Mutating a minibinder against a universal stress protein

A methionine at the end of a strand marks this site on a universal stress protein from Actinomycetota, offering a binder both backbone hydrogen bonding and a nonpolar side chain. The binder here has 67 residues. Every structure and outcome below is computed, and none has been tested in the laboratory.

Target sequence: MSSSPSGNTVIAAVDFSDHGEQIVREALLLARAAGSSLHLVHVAAGEPVLAGYDKEDISSFTRSARAGELTDEHRKVRELAETLTDTTGVDVHPLVIMGPASETLLTAIEELNASHIVLGTHGHGGMHHLMFGSVAQELVRRSNVPVLLVPVVKR

Starting binder sequence: MIEIDYGGIVVPNPDYLLEFIRIILADEINEDDVKELLDQVKSLYEKGEIDEELYREIKDLLEEYLQ

Folding the sequences together gives this model.
């Protein structure tokens, strides 16, 4: 039973927006500089919670569609991790977690013993607010490790 | 971190575990995978990771699917 040399990793919080490539690129630079592994962490959405609806009331069709999306999301992260490991030599791990975005990422920092977390200034979801997204704000306020914010506004 | 071994999806928050189970059962899943899920959920309960009420609810859903 051997451990990785550092026991530390860089976390890249990835979504499937046009800006994900920039987040990954910056995270790779940090991982190489630190001599560490990289975790591609995608926080997956669950079912919508609607006022007056029980979770049992959500249609089977809606759940089946979400199951397919989860499978696709995991495949995308896994394939990206495999490609990056093969092309860069950095040990890149895929991780798909269902849960609330900020709390999930903060927990991942602790559980993975991360040295850094890299995320975009805006998250997946197309917020009509053009300020820092709530996830970025929470990570900056609460993270015990350096947070690298990658500008994701397309130019 | 709490992990259900289905498709590599991790569910660390018990509040999301039932939701995750309902999602995957709505799609086509083979009986061997459902039995494996039953074993995993039982293990979480035995470790104290989920309470009895949540365990019984998930167990009932999985066993109903096998019928």
């Amino acid at each position: 039973m051997s451990s990785s040399p550092s026991g530390n990793t860089v976390i890249a919080a990835v979504d499937f927006s046009d800006h994900g490539e920039q987040i990954v690129r910056e995270a790779l630079l940090l991982a190489r500089a630190a001599g560490s592994s990289l975790h591609l962490v995608h926080v997956a959405a669950g079912e919508p919670v609607l006022a007056g609806y029980d979770k049992e009331d959500i249609s089977s069709f809606t759940r089946s569609a979400r199951a397919g999306e989860l499978t696709d999301e995991h495949r995308k992260v896994r394939e990206l991790a495999e490609t990056l490991t093969d092309t860069t030599g950095v040990d890149v791990h895929p991780l798909v977690i269902m849960g609330p975005a900020s709390e999930t990422l903060l927990t991942a920092i602790e559980e993975l013993n991360a040295s850094h977390i890299v995320l975009g200034t805006h998250g997946h979801g197309g917020m009509h607010h053009l300020m820092f997204g709530s996830v970025a704000q929470e990570l900056v306020r609460r993270s015990n490790v350096p947070v690298l914010l990658v500008p994701v506004v397309k130019r | 971190m709490i992990e259900i071994d289905y498709g590599g999806i991790v569910v660390p928050n018990p509040d999301y575990l039932l939701e995750f189970i309902r999602i995957i059962l709505a799609d086509e899943i083979n009986e061997d995978d459902v039995k494996e899920l039953l074993d995993q959920v039982k293990s979480l309960y035995e470790k104290g990771e989920i309470d009895e009420e949540l365990y019984r609810e998930i167990k009932d859903l999985l066993e109903e699917y096998l019928q």

In the starting model, a binder loop runs beside that strand, with its Val10 forming backbone hydrogen bonds to target Val96 and the methionine, Met98. The binder's first helix rests Tyr16 and Phe20 on Met98, then continues along a target helix bearing Arg63, Ser64, Arg66 and Ala67. Each variant is made from, and compared with, the parent sequence, meaning the best design so far.

1. Mutating binder Val10 to Ser gives a large predicted loss. Valine lies against target Leu95 and Ile97, whereas the serine variant cannot be placed reliably. Serine has the same backbone groups, so the likely cost is the nonpolar contact and valine's preference for an extended chain.

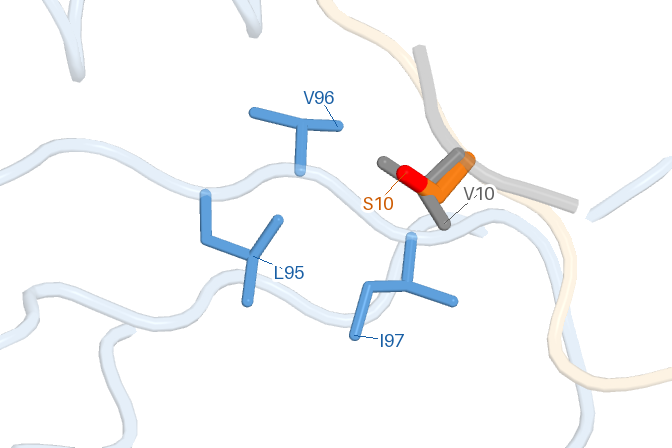
Binder Val10 to Ser beside target Leu95, Val96 and Ile97, with the old side chain gray, the new one orange and target residues blue. Here and below, any dashes link polar atoms that lie close in one sampled model; some don't hold up in repeat predictions, and the text doesn't count them.

2. Binder Ile23 to Tyr is strongly disfavored by the calculation. From the first helix, isoleucine nestles against target Glu47, Arg66 and Ala67. With tyrosine the binder's position becomes uncertain, suggesting that a long aromatic side chain does not fit this space.

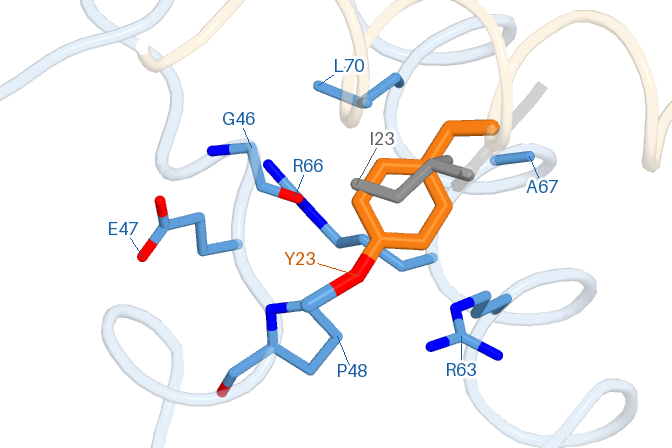
Binder Ile23 to Tyr, with target Glu47, Arg63, Arg66, Ala67 and Leu70.

3. Changing binder Ala26 to Asn is predicted to be very harmful. Alanine, at the end of the first helix, touches target Arg63 and Ser64, and no dependable arrangement emerges for the variant. The two helices may approach too closely to welcome a larger, polar group.

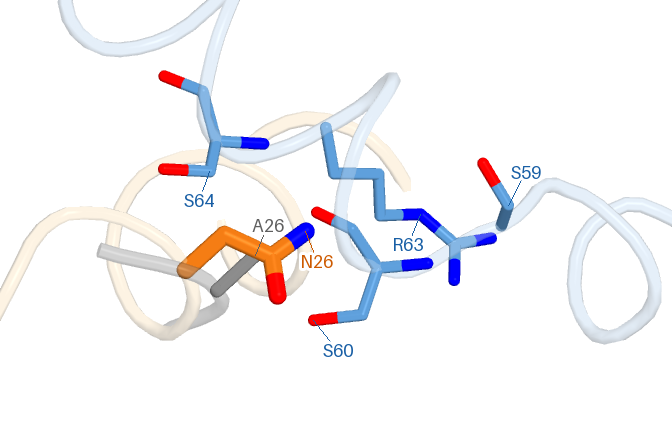
Binder Ala26 to Asn, overlaid on the parent's pose near target Ser60, Arg63 and Ser64.

4. With binder Glu19 to Leu, the modelled interface deteriorates sharply. This helical glutamate contacts target Gly46 and Glu47 and hydrogen bonds to the Glu47 backbone, despite their like charges. Leucine removes the repulsion but has no side-chain hydrogen bonding, which may be why the binder no longer docks convincingly.

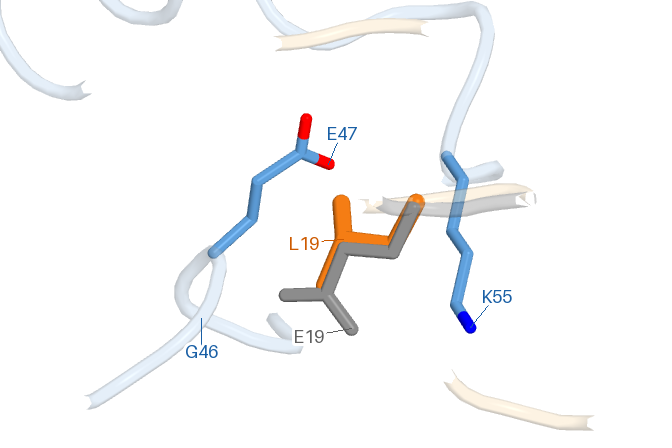
Binder Glu19 to Leu, overlaid on the parent's pose near target Gly46, Glu47 and Lys55.

5. Binder Glu19 to His is far inferior by the score. Histidine is polar, yet it yields no trustworthy placement to replace the contacts with target Gly46 and Glu47. Polarity alone seems insufficient, and the reach or charge of glutamate may matter.

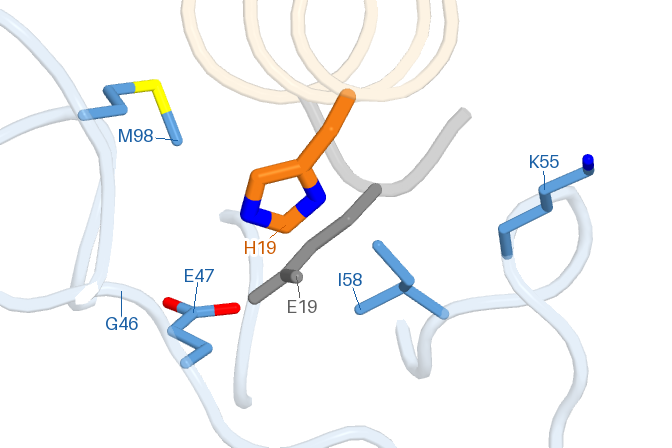
Binder Glu19 to His, with target Gly46, Glu47, Lys55 and Ile58.

6. Mutating binder Ile9 to Tyr brings a steep predicted loss. This loop isoleucine sits against target His74 and Val96, where a helix meets the strand. The tyrosine variant has no clear binding position, perhaps because the ring crowds the loop away from the strand.

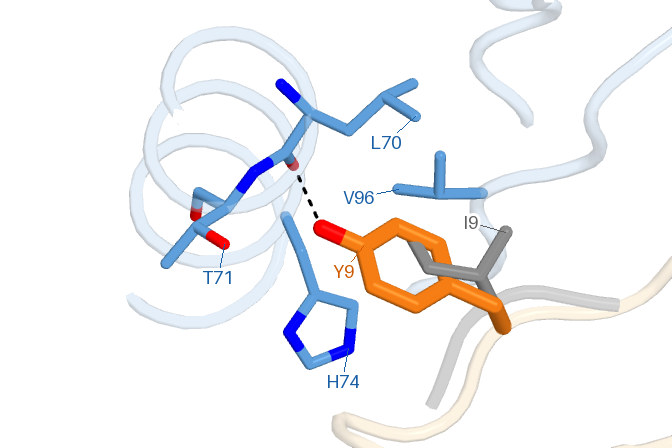
Binder Ile9 to Tyr, with target Leu70, Thr71, His74 and Val96.

7. Binder Ile9 to Val is predicted to be helpful. One carbon smaller, valine keeps the contact with target Val96 and gives up His74. A compact branched side chain plausibly lets the loop settle more comfortably. This variant becomes the parent sequence.

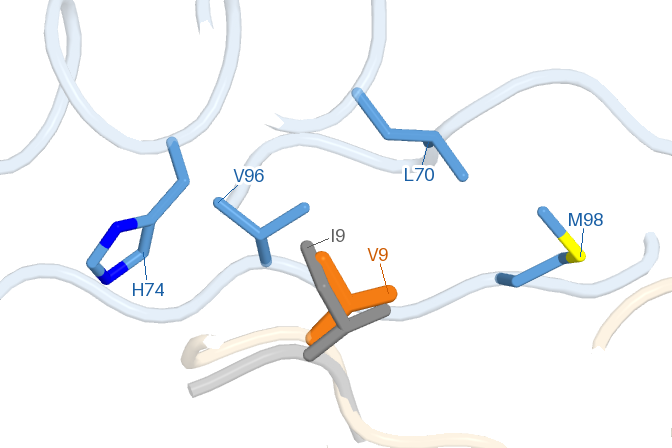
Binder Ile9 to Val, with target Leu70, His74, Val96 and Met98.

8. Changing binder Val10 to Ile is heavily disfavored by the calculation. In the new parent, Val10 still pairs its backbone with target Val96 and Met98, but one added carbon leaves the complex poorly defined. Taken with the serine result, this suggests a need for both nonpolar character and a particular size.

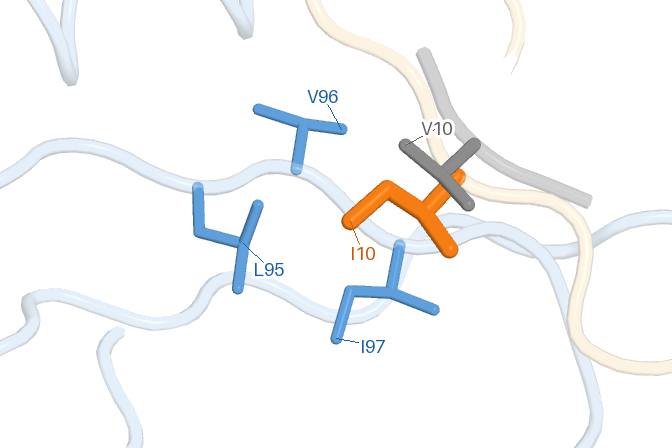
Binder Val10 to Ile, with target Leu95, Val96 and Ile97.

9. With binder Gly8 to Asp, the modelled interface deteriorates greatly. The loop glycine only grazes target His74 and Val96, so lost contacts hardly explain why the variant lacks a reliable placement. The loop may need a backbone shape that glycine adopts most easily.

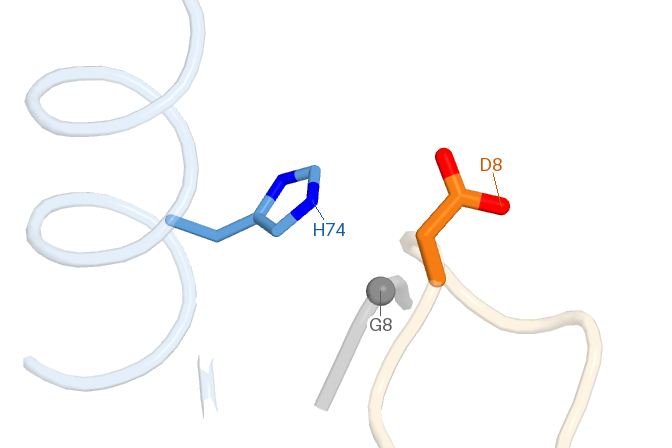
Binder Gly8 to Asp, near target His74.

10. Binder Ile23 to Tyr, now alongside Val9, is again predicted to be very harmful. In this parent, isoleucine meets target Arg63, Arg66 and Ala67, and tyrosine once more leaves the docking uncertain. The apparent size limit holds in both backgrounds.

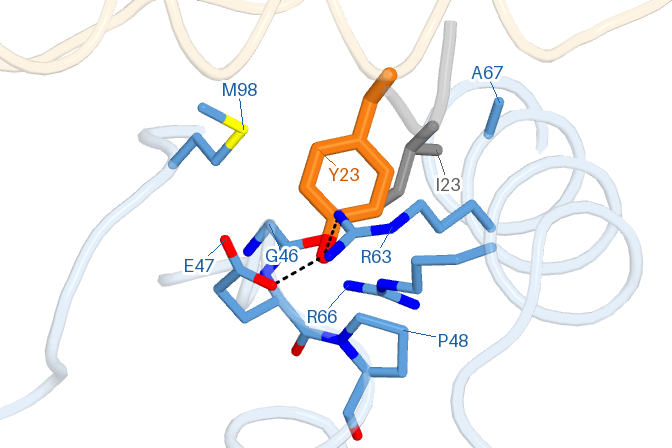
Binder Ile23 to Tyr, with target Arg63, Arg66, Ala67 and Met98.

11. Mutating binder Tyr16 to Asp produces a large predicted loss. From the first helix, the ring spans two target segments, Gly46 through Pro48 and Met98 through Pro100. Glycine, proline and methionine make good surfaces for an aromatic ring. A short, charged aspartate probably cannot cover them, and the variant finds no convincing position.

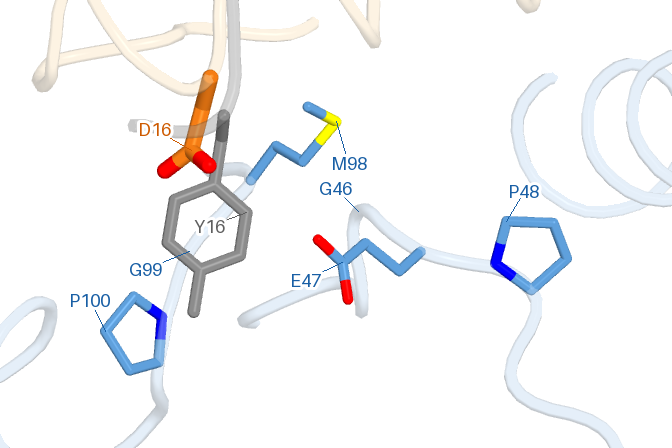
Binder Tyr16 to Asp, with target Gly46, Pro48, Met98 and Pro100.

12. Binder Asp5 to Arg gives a large predicted gain. Neither residue at this loop position touches the target consistently, so contacts do not explain the result. The charge reversal might steady the loop or ease repulsion within this acidic binder, but that is conjecture. Arg5 joins Val9 in the parent sequence.

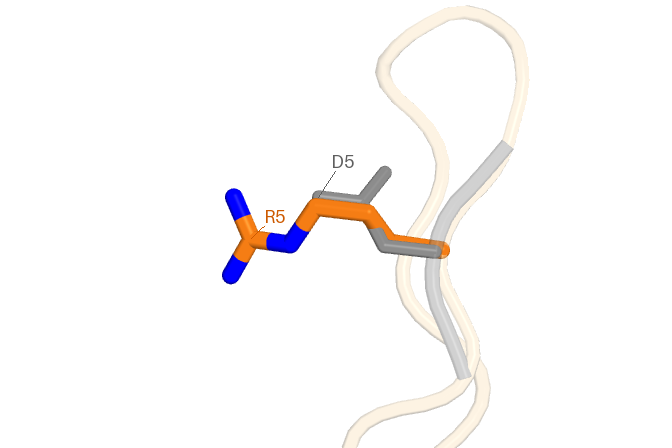
Binder Asp5 to Arg, with no target residue near enough to be drawn.

13. Changing binder Tyr16 to Ser makes a variant far inferior by the score. Serine merely brushes target Met98, Gly99 and Pro100 and loses the ring's contacts with Gly46 through Pro48. Elsewhere, binder Asp15 loses its backbone hydrogen bond to target Val49, and binder Glu53 leaves target Ala51. Binder Glu19 trades a salt bridge with target Arg63 for contact with Gly46 and a hydrogen bond to the backbone of like-charged Glu47. The ring thus appears to organize the interface around it.

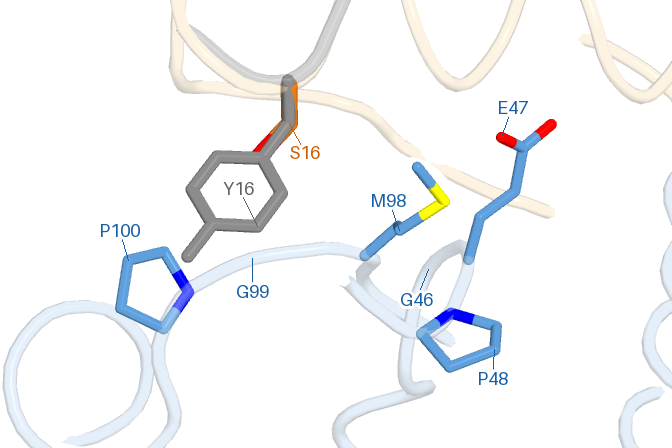
Binder Tyr16 to Ser, with target Gly46, Glu47, Pro48, Met98 and Pro100.

14. Binder Leu18 to Phe is strongly disfavored by the calculation. This first-helix leucine makes only glancing contact with the target loop from Val49 through Gly52, and the variant cannot be positioned with confidence. The ring might crowd that loop or disturb the binder's own packing, though the contacts do not settle the matter.

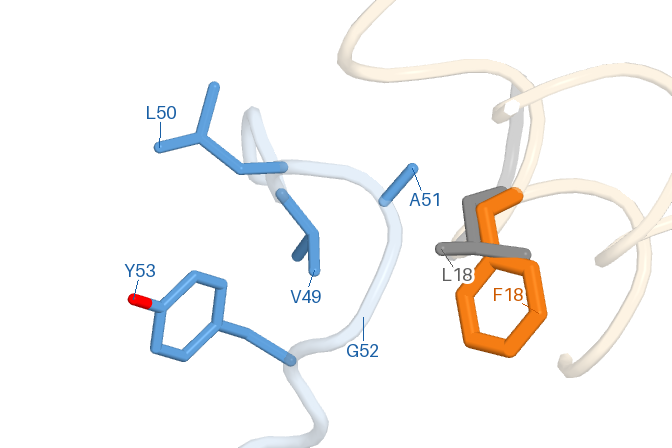
Binder Leu18 to Phe, overlaid on the parent's pose near target Val49 through Tyr53.

15. With binder Arg22 to Ala, the predicted loss is severe. Arginine reaches from the first helix to form a salt bridge with target Asp54 and a hydrogen bond to the Tyr53 backbone, while lying against like-charged Arg63. Alanine can supply neither polar interaction, which likely explains the uncertain complex.

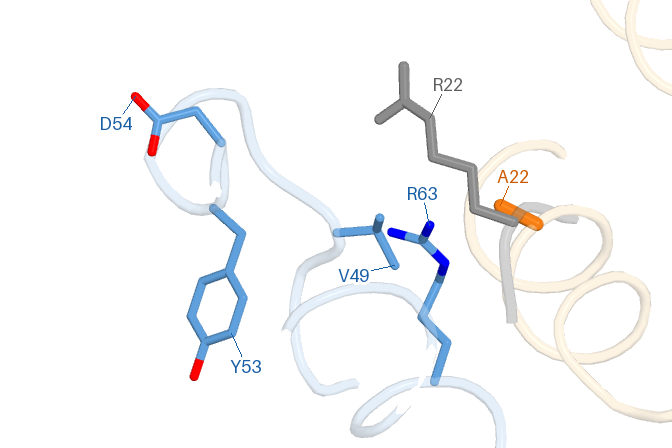
Binder Arg22 to Ala, with target Val49, Tyr53, Asp54 and Arg63.

16. Mutating binder Ala26 to Arg makes the modelled interface deteriorate markedly. Arginine retains the contacts with target Arg63 and Ser64 and adds Ser60, so touching more residues is no guarantee of improvement. As with asparagine, bulk is the probable problem, perhaps compounded by positive charge beside Arg63.

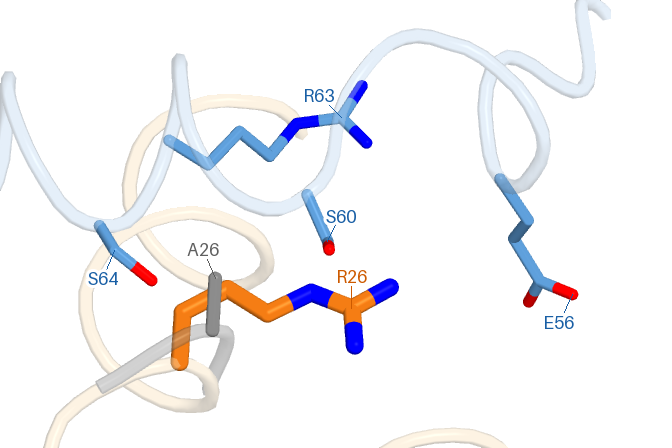
Binder Ala26 to Arg, with target Glu56, Ser60, Arg63 and Ser64.

17. Binder Gly8 to Ala is predicted to be highly harmful. Glycine scarcely meets target His74 and Val96, yet adding just a methyl group leaves the binder without a dependable position. Together with the aspartate result, this points to backbone freedom or tight space more than charge.

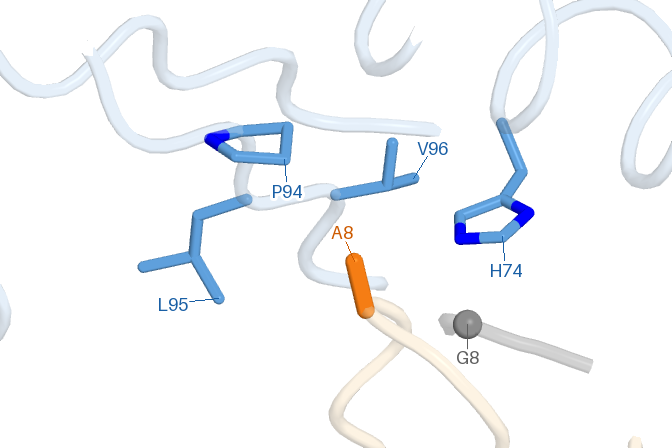
Binder Gly8 to Ala, with target His74, Pro94, Leu95 and Val96.

The best design carries Asp5 to Arg and Ile9 to Val, and is far superior to the start by the score, with a confidently predicted interface.

Final binder sequence: MIEIRYGGVVVPNPDYLLEFIRIILADEINEDDVKELLDQVKSLYEKGEIDEELYREIKDLLEEYLQ

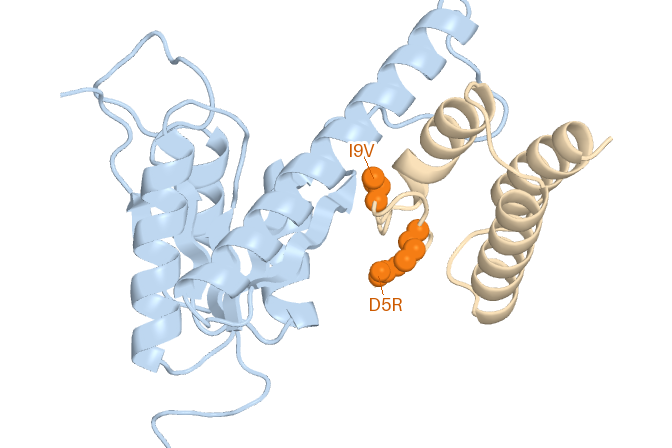
The final complex, with the target pale blue, the binder pale orange and binder Arg5 and Val9 as orange spheres.

The predictions favor a binder that lays a compact loop along the target strand. That means glycine at binder position 8, valine at 9 against target Val96, and valine at 10 pairing its backbone with target Val96 and Met98. Arginine is preferred to aspartate at binder position 5, for reasons that remain unclear.

On the binder's first helix, they favor aromatic Tyr16 between target Pro48 and Pro100, acidic Glu19 paired with target Arg63, and basic Arg22 paired with target Asp54. Aliphatic Ile23 and small Ala26 fit against the target helix. Binder Phe20 covers target Leu70 and Met98, and the binder's third helix meets target Ala51 and Gly52, although no variant tests these contacts. The calculations argue against adding bulk at binder positions 8, 9, 10, 18, 23 and 26, putting small polar residues at 10 or 16, and replacing the charged side chains at 19 and 22.